# Antibody Fv variants against an mRNA interferase

Target, an mRNA interferase from the Terrabacteria group (residues unprefixed): MIRRGDIHSVNLDPTRGSEANKRRPAVIVSNNEANATATRLGRGVITVVPVTSNIERIYPFQVLLAAVDTGLDRNSKAQAEQIRSIAVERVGARLGVVPNAIMLEIDEALRLHLGL

Starting Fv (heavy chain H:, light chain L:, each numbered sequentially): VH: EVQLQESGPSLVKPSQTLSLTCSVTGDSKTSDSWSWIRKFPGNKLEYMGYIFLGGITSYHPSLKSRISITRDTSKNQYYLQLNSVTTEDTATYYCARNRDYYWGQGTSVTVSS VL: DIVLTQSPATLSVTPGDSVSLSCRASQSVYLRLHWYQQKSHESPRLLIKYASTLLSGIPSRFSGSGSGTDFTLSINSVETEDFGMYFCQQRIYMISTFGGGTKLEIK

All structures and outcomes here were computed, and none was measured by experiment.

## The light chain around D69 and L64

The variant with L:R91Y was predicted to be a far weaker binder than its parent, the starting design. In CDR-L3, L:R91 had rested against V68 and formed a salt bridge with D69. Tyrosine has no positive charge to offer that carboxylate, which may be why the variant could not be placed reliably on the target.

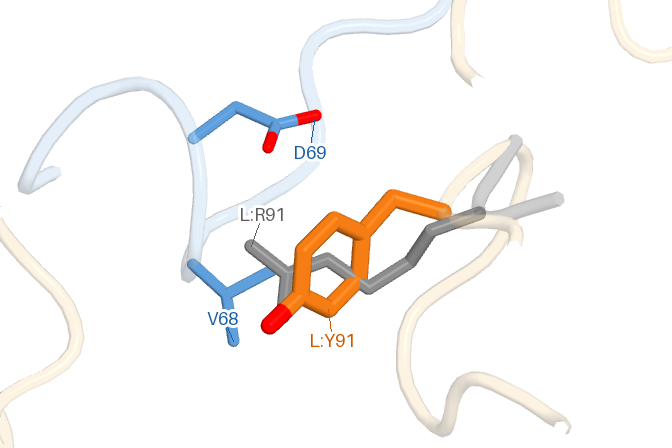
L:R91Y is shown with the old side chain in gray, the new one in orange, and target residues V68 and D69 in blue. In every panel, a dashed line is a polar contact in that particular model; some don't hold up in repeat predictions, and the text doesn't count them.

Checked in silico, L:Y93K looked like a wash and was not kept. The tyrosine had only grazed L64, and the lysine made no lasting contact. Nearby, L:M94 picked up I55 while L:R91 let go of V68. The ring at L:93 appeared to contribute little.

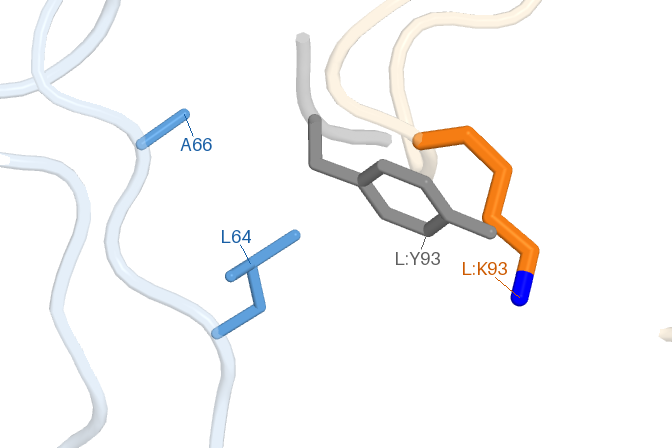
L:Y93K is shown with target residues L64 and A66.

According to the structural model, L:Y50R greatly decreased binding. This CDR-L2 tyrosine had hydrogen-bonded to D69 while lying against P99, A101 and I102, and no credible complex emerged without it. Arginine could in principle pair with D69, but probably could not replace a flat ring on that nonpolar patch.

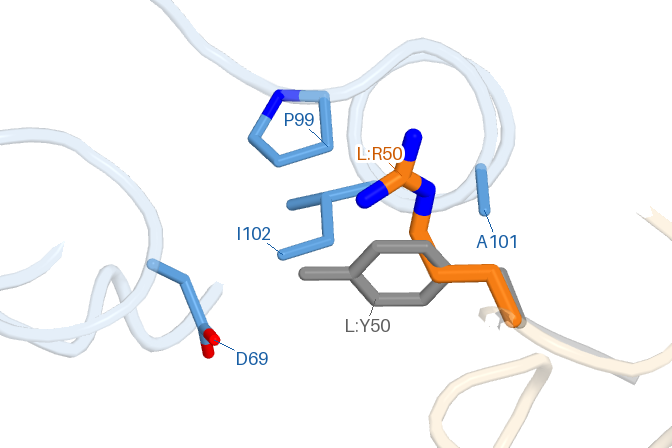
L:Y50R is laid onto the parent's pose beside target residues D69, P99, A101 and I102.

## CDR-H2 and its neighbors along A67 to N75

The variant with H:Y50L and L:I92S was a far weaker predicted binder than the parent. H:Y50 had touched V68 and hydrogen-bonded to N75, whereas L:I92 had only brushed L64. Leucine cannot make that hydrogen bond, and serine offers less nonpolar surface. The variant's placement was uncertain, and neither change could be singled out.

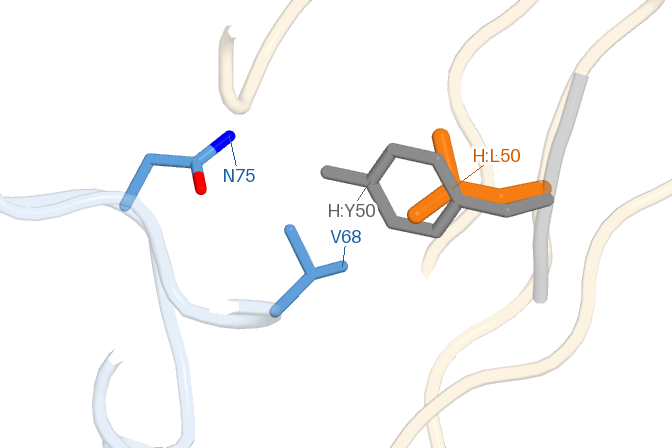
H:Y50L is laid onto the parent's pose beside target residues V68 and N75.

In silico, H:F52I with L:R32V looked like a major downgrade. H:F52 had covered A67 and D73. L:R32 had hydrogen-bonded to the L64 backbone, leaned on I102 and formed a salt bridge with E105. The short, branched replacements offered neither a ring nor a charge, and either loss might explain why no dependable binding mode was found.

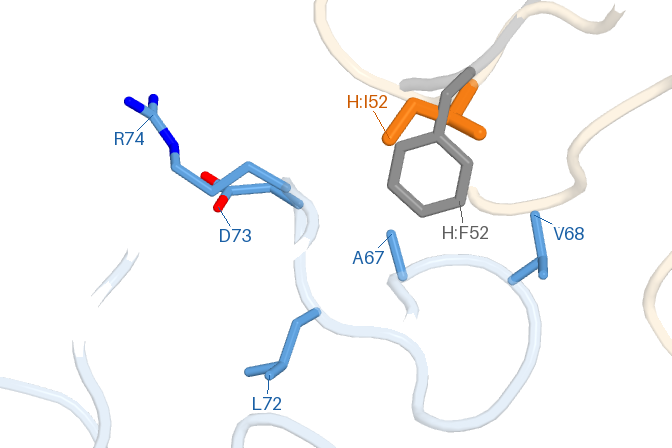
H:F52I is laid onto the parent's pose near target residues A67, D73 and R74.

The model indicated that H:S33Q with H:G54D increased binding, and this variant became the parent. H:S33 had scarcely reached V68, but the longer glutamine hydrogen-bonded to N75, while H:Y50 lost its own bond to that residue. H:D54 just grazed R74, where glycine had made no steady contact, and may have added a weak charge attraction.

Packing also shifted: H:R99 gained V68 and L:M94 gained A66, while L:Y50 left P99 and L:R91 left V68. The glutamine made the clearer contact, but the two changes were not tried separately.

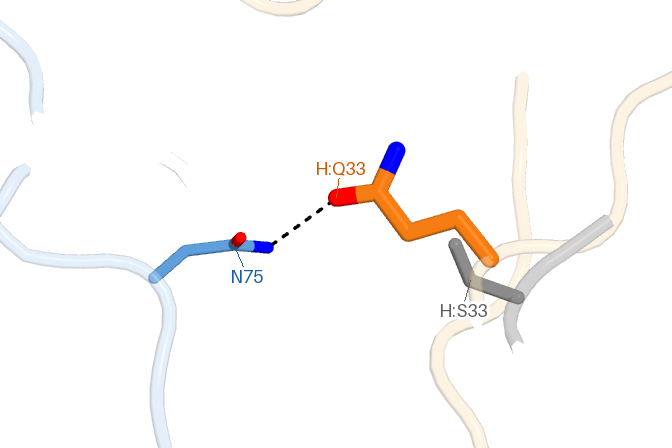
H:S33Q is shown with target residue N75, with the old binder laid onto the new pose.

The variant with H:D32G and L:M94Y was predicted to bind far more weakly than its parent. Neither residue at H:32 held the target. L:M94 had fitted against L64, A66 and N75; tyrosine kept N75 but traded the others for I55. H:R99 also lost V68, though L:Y50 regained P99. A rigid ring may have fitted less well than flexible methionine, or glycine may have loosened CDR-H1.

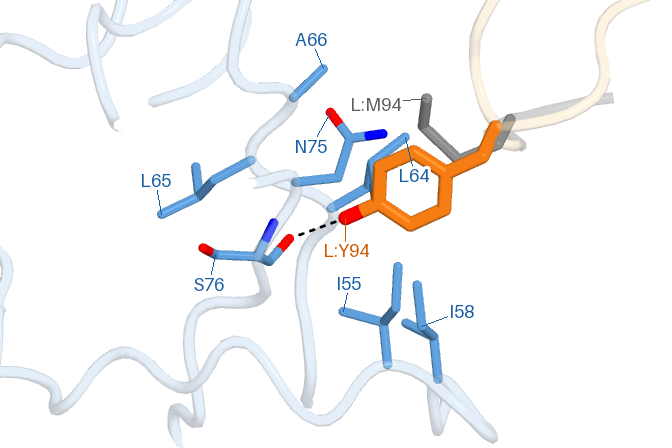
L:M94Y is shown among target residues including I55, L64, A66 and N75.

Checked computationally, H:F52N with L:L31A looked like a steep downgrade. The phenylalanine had spanned A67, D73 and R74, and the leucine had met A101. Neither smaller replacement stayed in contact, suggesting a cost from lost packing on one or both sides of the site.

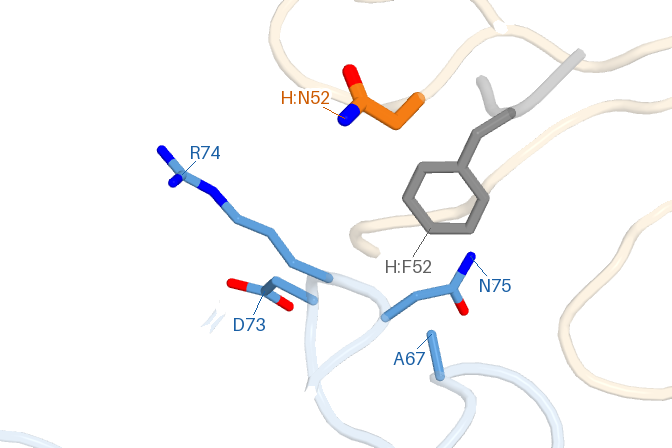
H:F52N is shown with target residues A67, D73, R74 and N75.

According to the model, H:F52R alone sharply decreased binding. The ring's contacts with A67, D73 and R74 gave way to a complex that could not be modelled with confidence. Despite the nearby acidic D73, this position seemed to need an aromatic surface more than a positive charge.

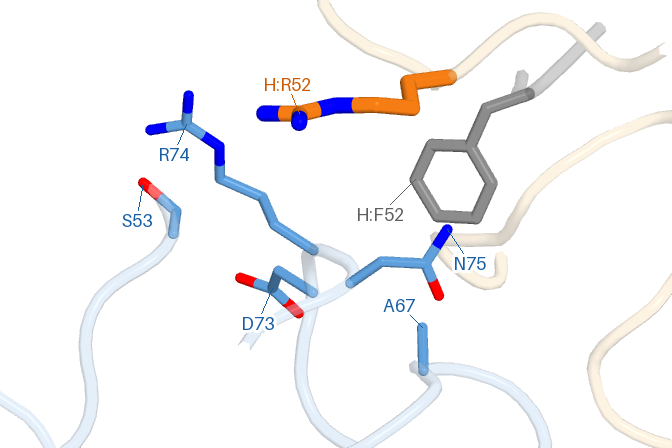
H:F52R is shown with target residues including A67, D73, R74 and N75.

## The acidic residues E105 and D73

The variant with L:R32N and L:I92W was a much weaker predicted binder than the parent. L:R32 had linked the L64 backbone, I102 and E105, a span that short, neutral asparagine was unlikely to cover. Tryptophan added bulk where L:I92 had only skimmed L64 and E105. No trustworthy arrangement emerged, leaving both lost anchoring and crowding as possible causes.

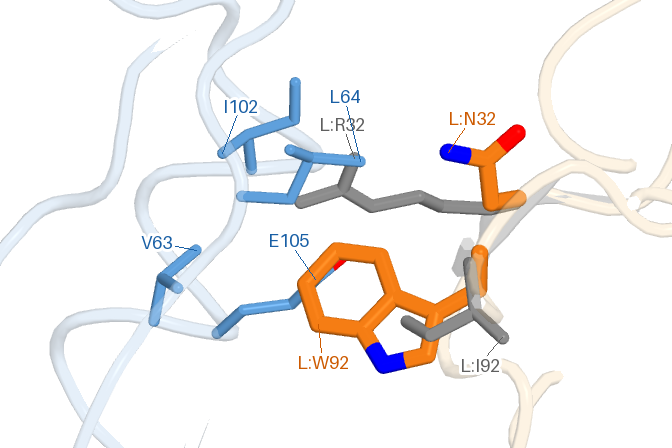
L:I92W and L:R32N are laid onto the parent's pose beside target residues V63, L64, I102 and E105.

Checked in silico, H:L53K looked like an upgrade and was carried forward with H:S33Q and H:G54D. The leucine had touched D73 in the starting design but had no stable contact in the parent. Lysine formed a salt bridge with D73, plausibly because its long, charged side chain suited that loop carboxylate, and the neighboring H:F52 kept its contacts.

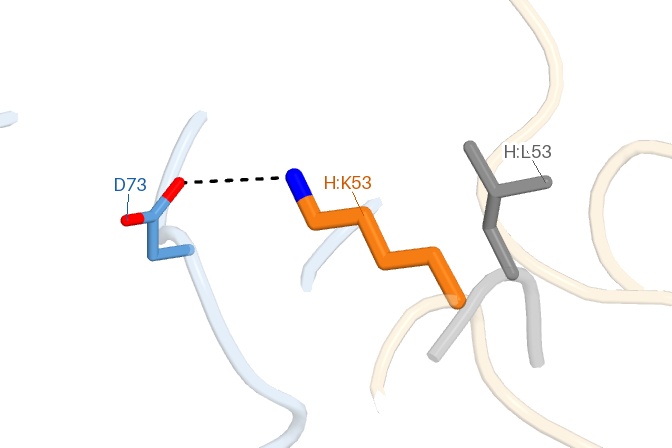
H:L53K is shown with target residue D73.

## CDR-H1 and CDR-L3 around N75 and L64

In the structural model, H:Q33H greatly decreased binding relative to the new parent. Histidine settled against A67 and gave up the glutamine's hydrogen bond to N75. H:Y50 recovered its bond to N75, but H:Y101 lost one to D69, and packing was lost between L:Y30 and E108 and between L:R32 and L64. The stiffer side chain apparently disturbed the fit of both chains.

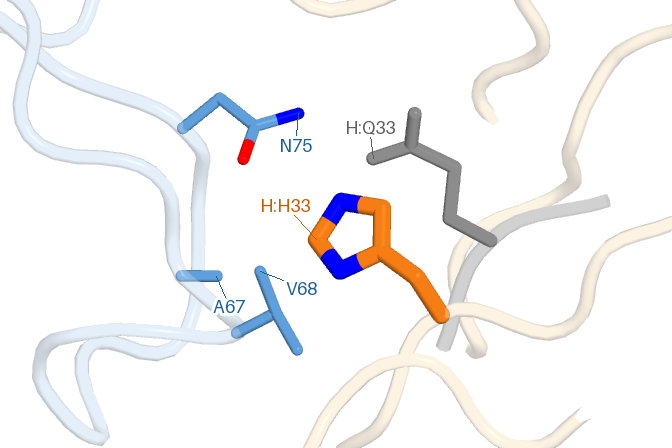
H:Q33H is shown with target residues A67, V68 and N75.

The variant with L:Y93D was predicted to bind comparably to the parent and was not kept. Aspartate, like tyrosine, only brushed L64. L:Y50 gained P99, while L:R32 stopped packing against L64. Having accepted either charge, L:93 appeared peripheral.

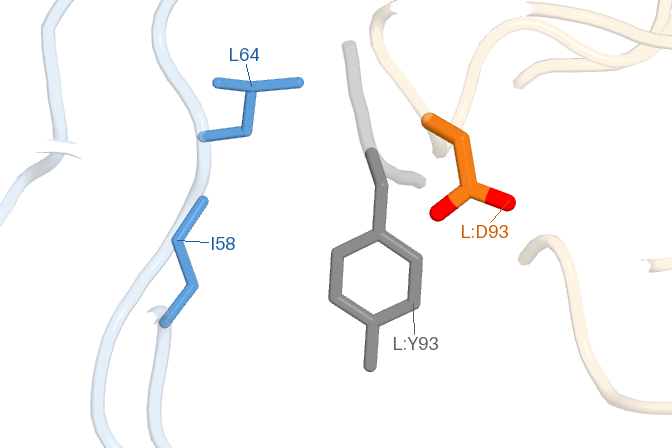
L:Y93D is shown with target residues I58 and L64.

In silico, H:Q33H with L:M94E looked like a downgrade. Histidine again lost the N75 hydrogen bond and lay against A67 and V68. Glutamate bonded to N75 but gave up methionine's contacts with L64 and A66. Other losses included the bond from H:Y101 to D69 and the contact of H:F52 with N75. The drop was smaller than with H:Q33H alone, perhaps because glutamate supplied a substitute partner for N75.

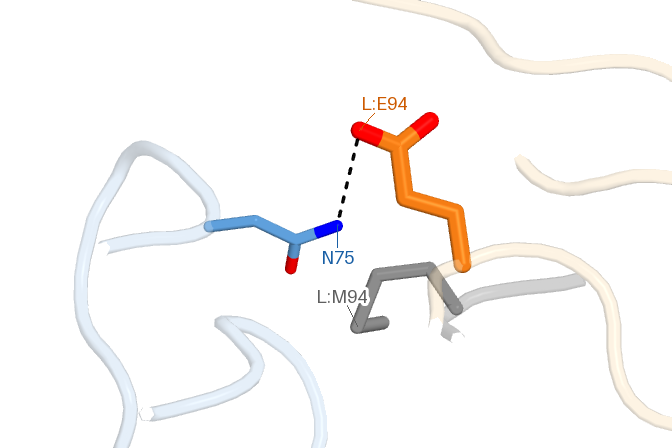
L:M94E is shown with target residue N75, with the old binder laid onto the new pose.

According to the model, L:Y30G with L:M94E strongly decreased binding. Glycine removed the ring that had lain along the target helix at E105 and E108. Glutamate touched I55 in place of L64, A66 and N75. On the heavy chain, H:F52 and H:K53 both lost D73, and H:Y101 lost its bond to D69. Stripping the light chain's packing may have shifted the whole Fv.

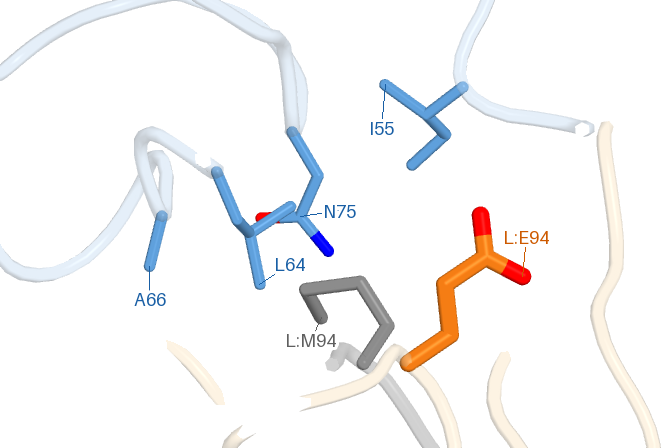
L:M94E is shown with target residues I55, L64, A66 and N75.

The variant with H:Q33H and L:I92K was a weaker predicted binder than the parent. Lysine turned a marginal contact with L64 and E105 into a salt bridge with E105. Histidine, however, lost the N75 bond and only grazed A67 and V68, while H:F52 left N75 and L:M94 exchanged A66 for I55. The salt bridge may have offset part of the histidine's cost, but L:I92K was never tried alone.

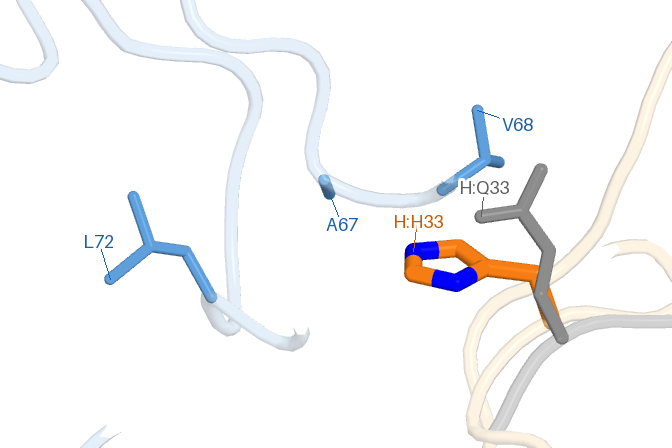
H:Q33H is shown with target residues A67, V68 and L72, with the old binder laid onto the new pose.

Checked computationally, L:Y93D with L:M94E looked like a downgrade. L:93 still only skimmed L64, and glutamate again swapped methionine's contacts for I55. H:Y50 regained its bond to N75, but H:F52 and H:K53 lost D73, and H:Y101 lost its bond to D69. Since L:Y93D alone had been neutral, the likelier cause was L:M94E, which put a charge beside nonpolar L64 and A66.

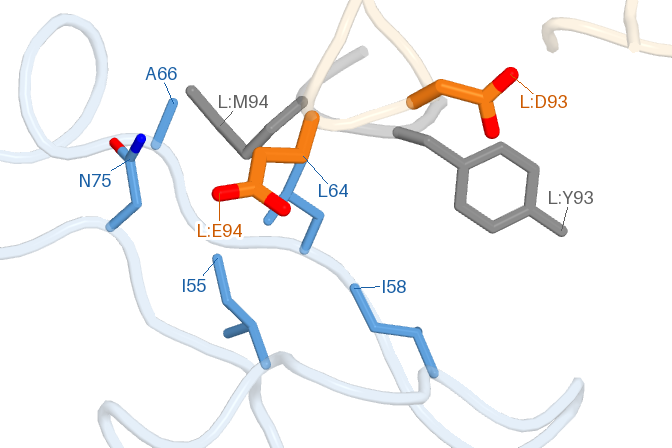
L:M94E and L:Y93D are shown with target residues I55, I58, L64, A66 and N75.

## The whole interface

The best design carried H:S33Q, H:G54D and H:L53K: VH: EVQLQESGPSLVKPSQTLSLTCSVTGDSKTSDQWSWIRKFPGNKLEYMGYIFKDGITSYHPSLKSRISITRDTSKNQYYLQLNSVTTEDTATYYCARNRDYYWGQGTSVTVSS VL: DIVLTQSPATLSVTPGDSVSLSCRASQSVYLRLHWYQQKSHESPRLLIKYASTLLSGIPSRFSGSGSGTDFTLSINSVETEDFGMYFCQQRIYMISTFGGGTKLEIK

It was predicted to bind far better than the starting Fv, with moderate confidence in the modelled interface.

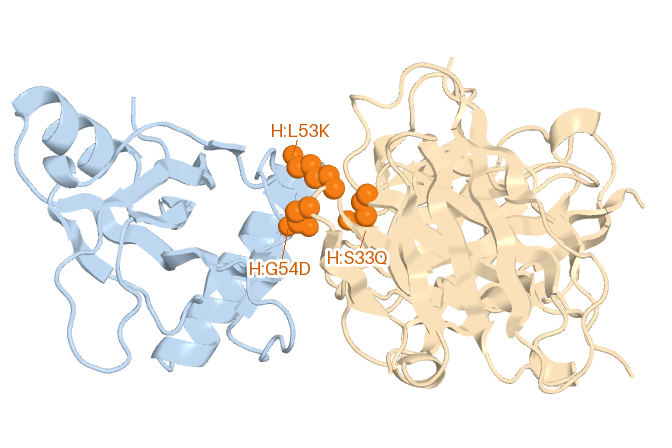
The final complex is shown with the target in pale blue, the binder in pale orange, and side chains that differ from the start as orange spheres.

Along the target's D73 to N75 loop, the predictions favored a flexible hydrogen-bonding glutamine at H:33, an aromatic ring at H:52 and a positive lysine at H:53. H:D54 lay near R74, though its own contribution remained unresolved. In CDR-H3, H:N98, H:R99 and H:Y101 gathered around V68, with H:Y101 also bonding to D69; these positions were never varied.

On the light chain, the predictions favored keeping tyrosine at L:50 for D69, A101 and I102, and flexible, nonpolar methionine at L:94 for L64, A66 and N75. They also supported long, positive L:R32 for E105 and the L64 backbone, and the packing of L:Y30 and L:L31 against the helix, though only through paired changes. Arginine was preferred to tyrosine at L:91 in the starting design, although it was not among the final contacts.

The predictions argued against shrinking the packing residues, replacing the rings at H:52 or L:50 with arginine, and placing histidine at H:33 or glutamate at L:94. Charge made little difference at peripheral L:93. It helped most clearly where an idle side chain could reach an acidic target residue without giving up existing packing.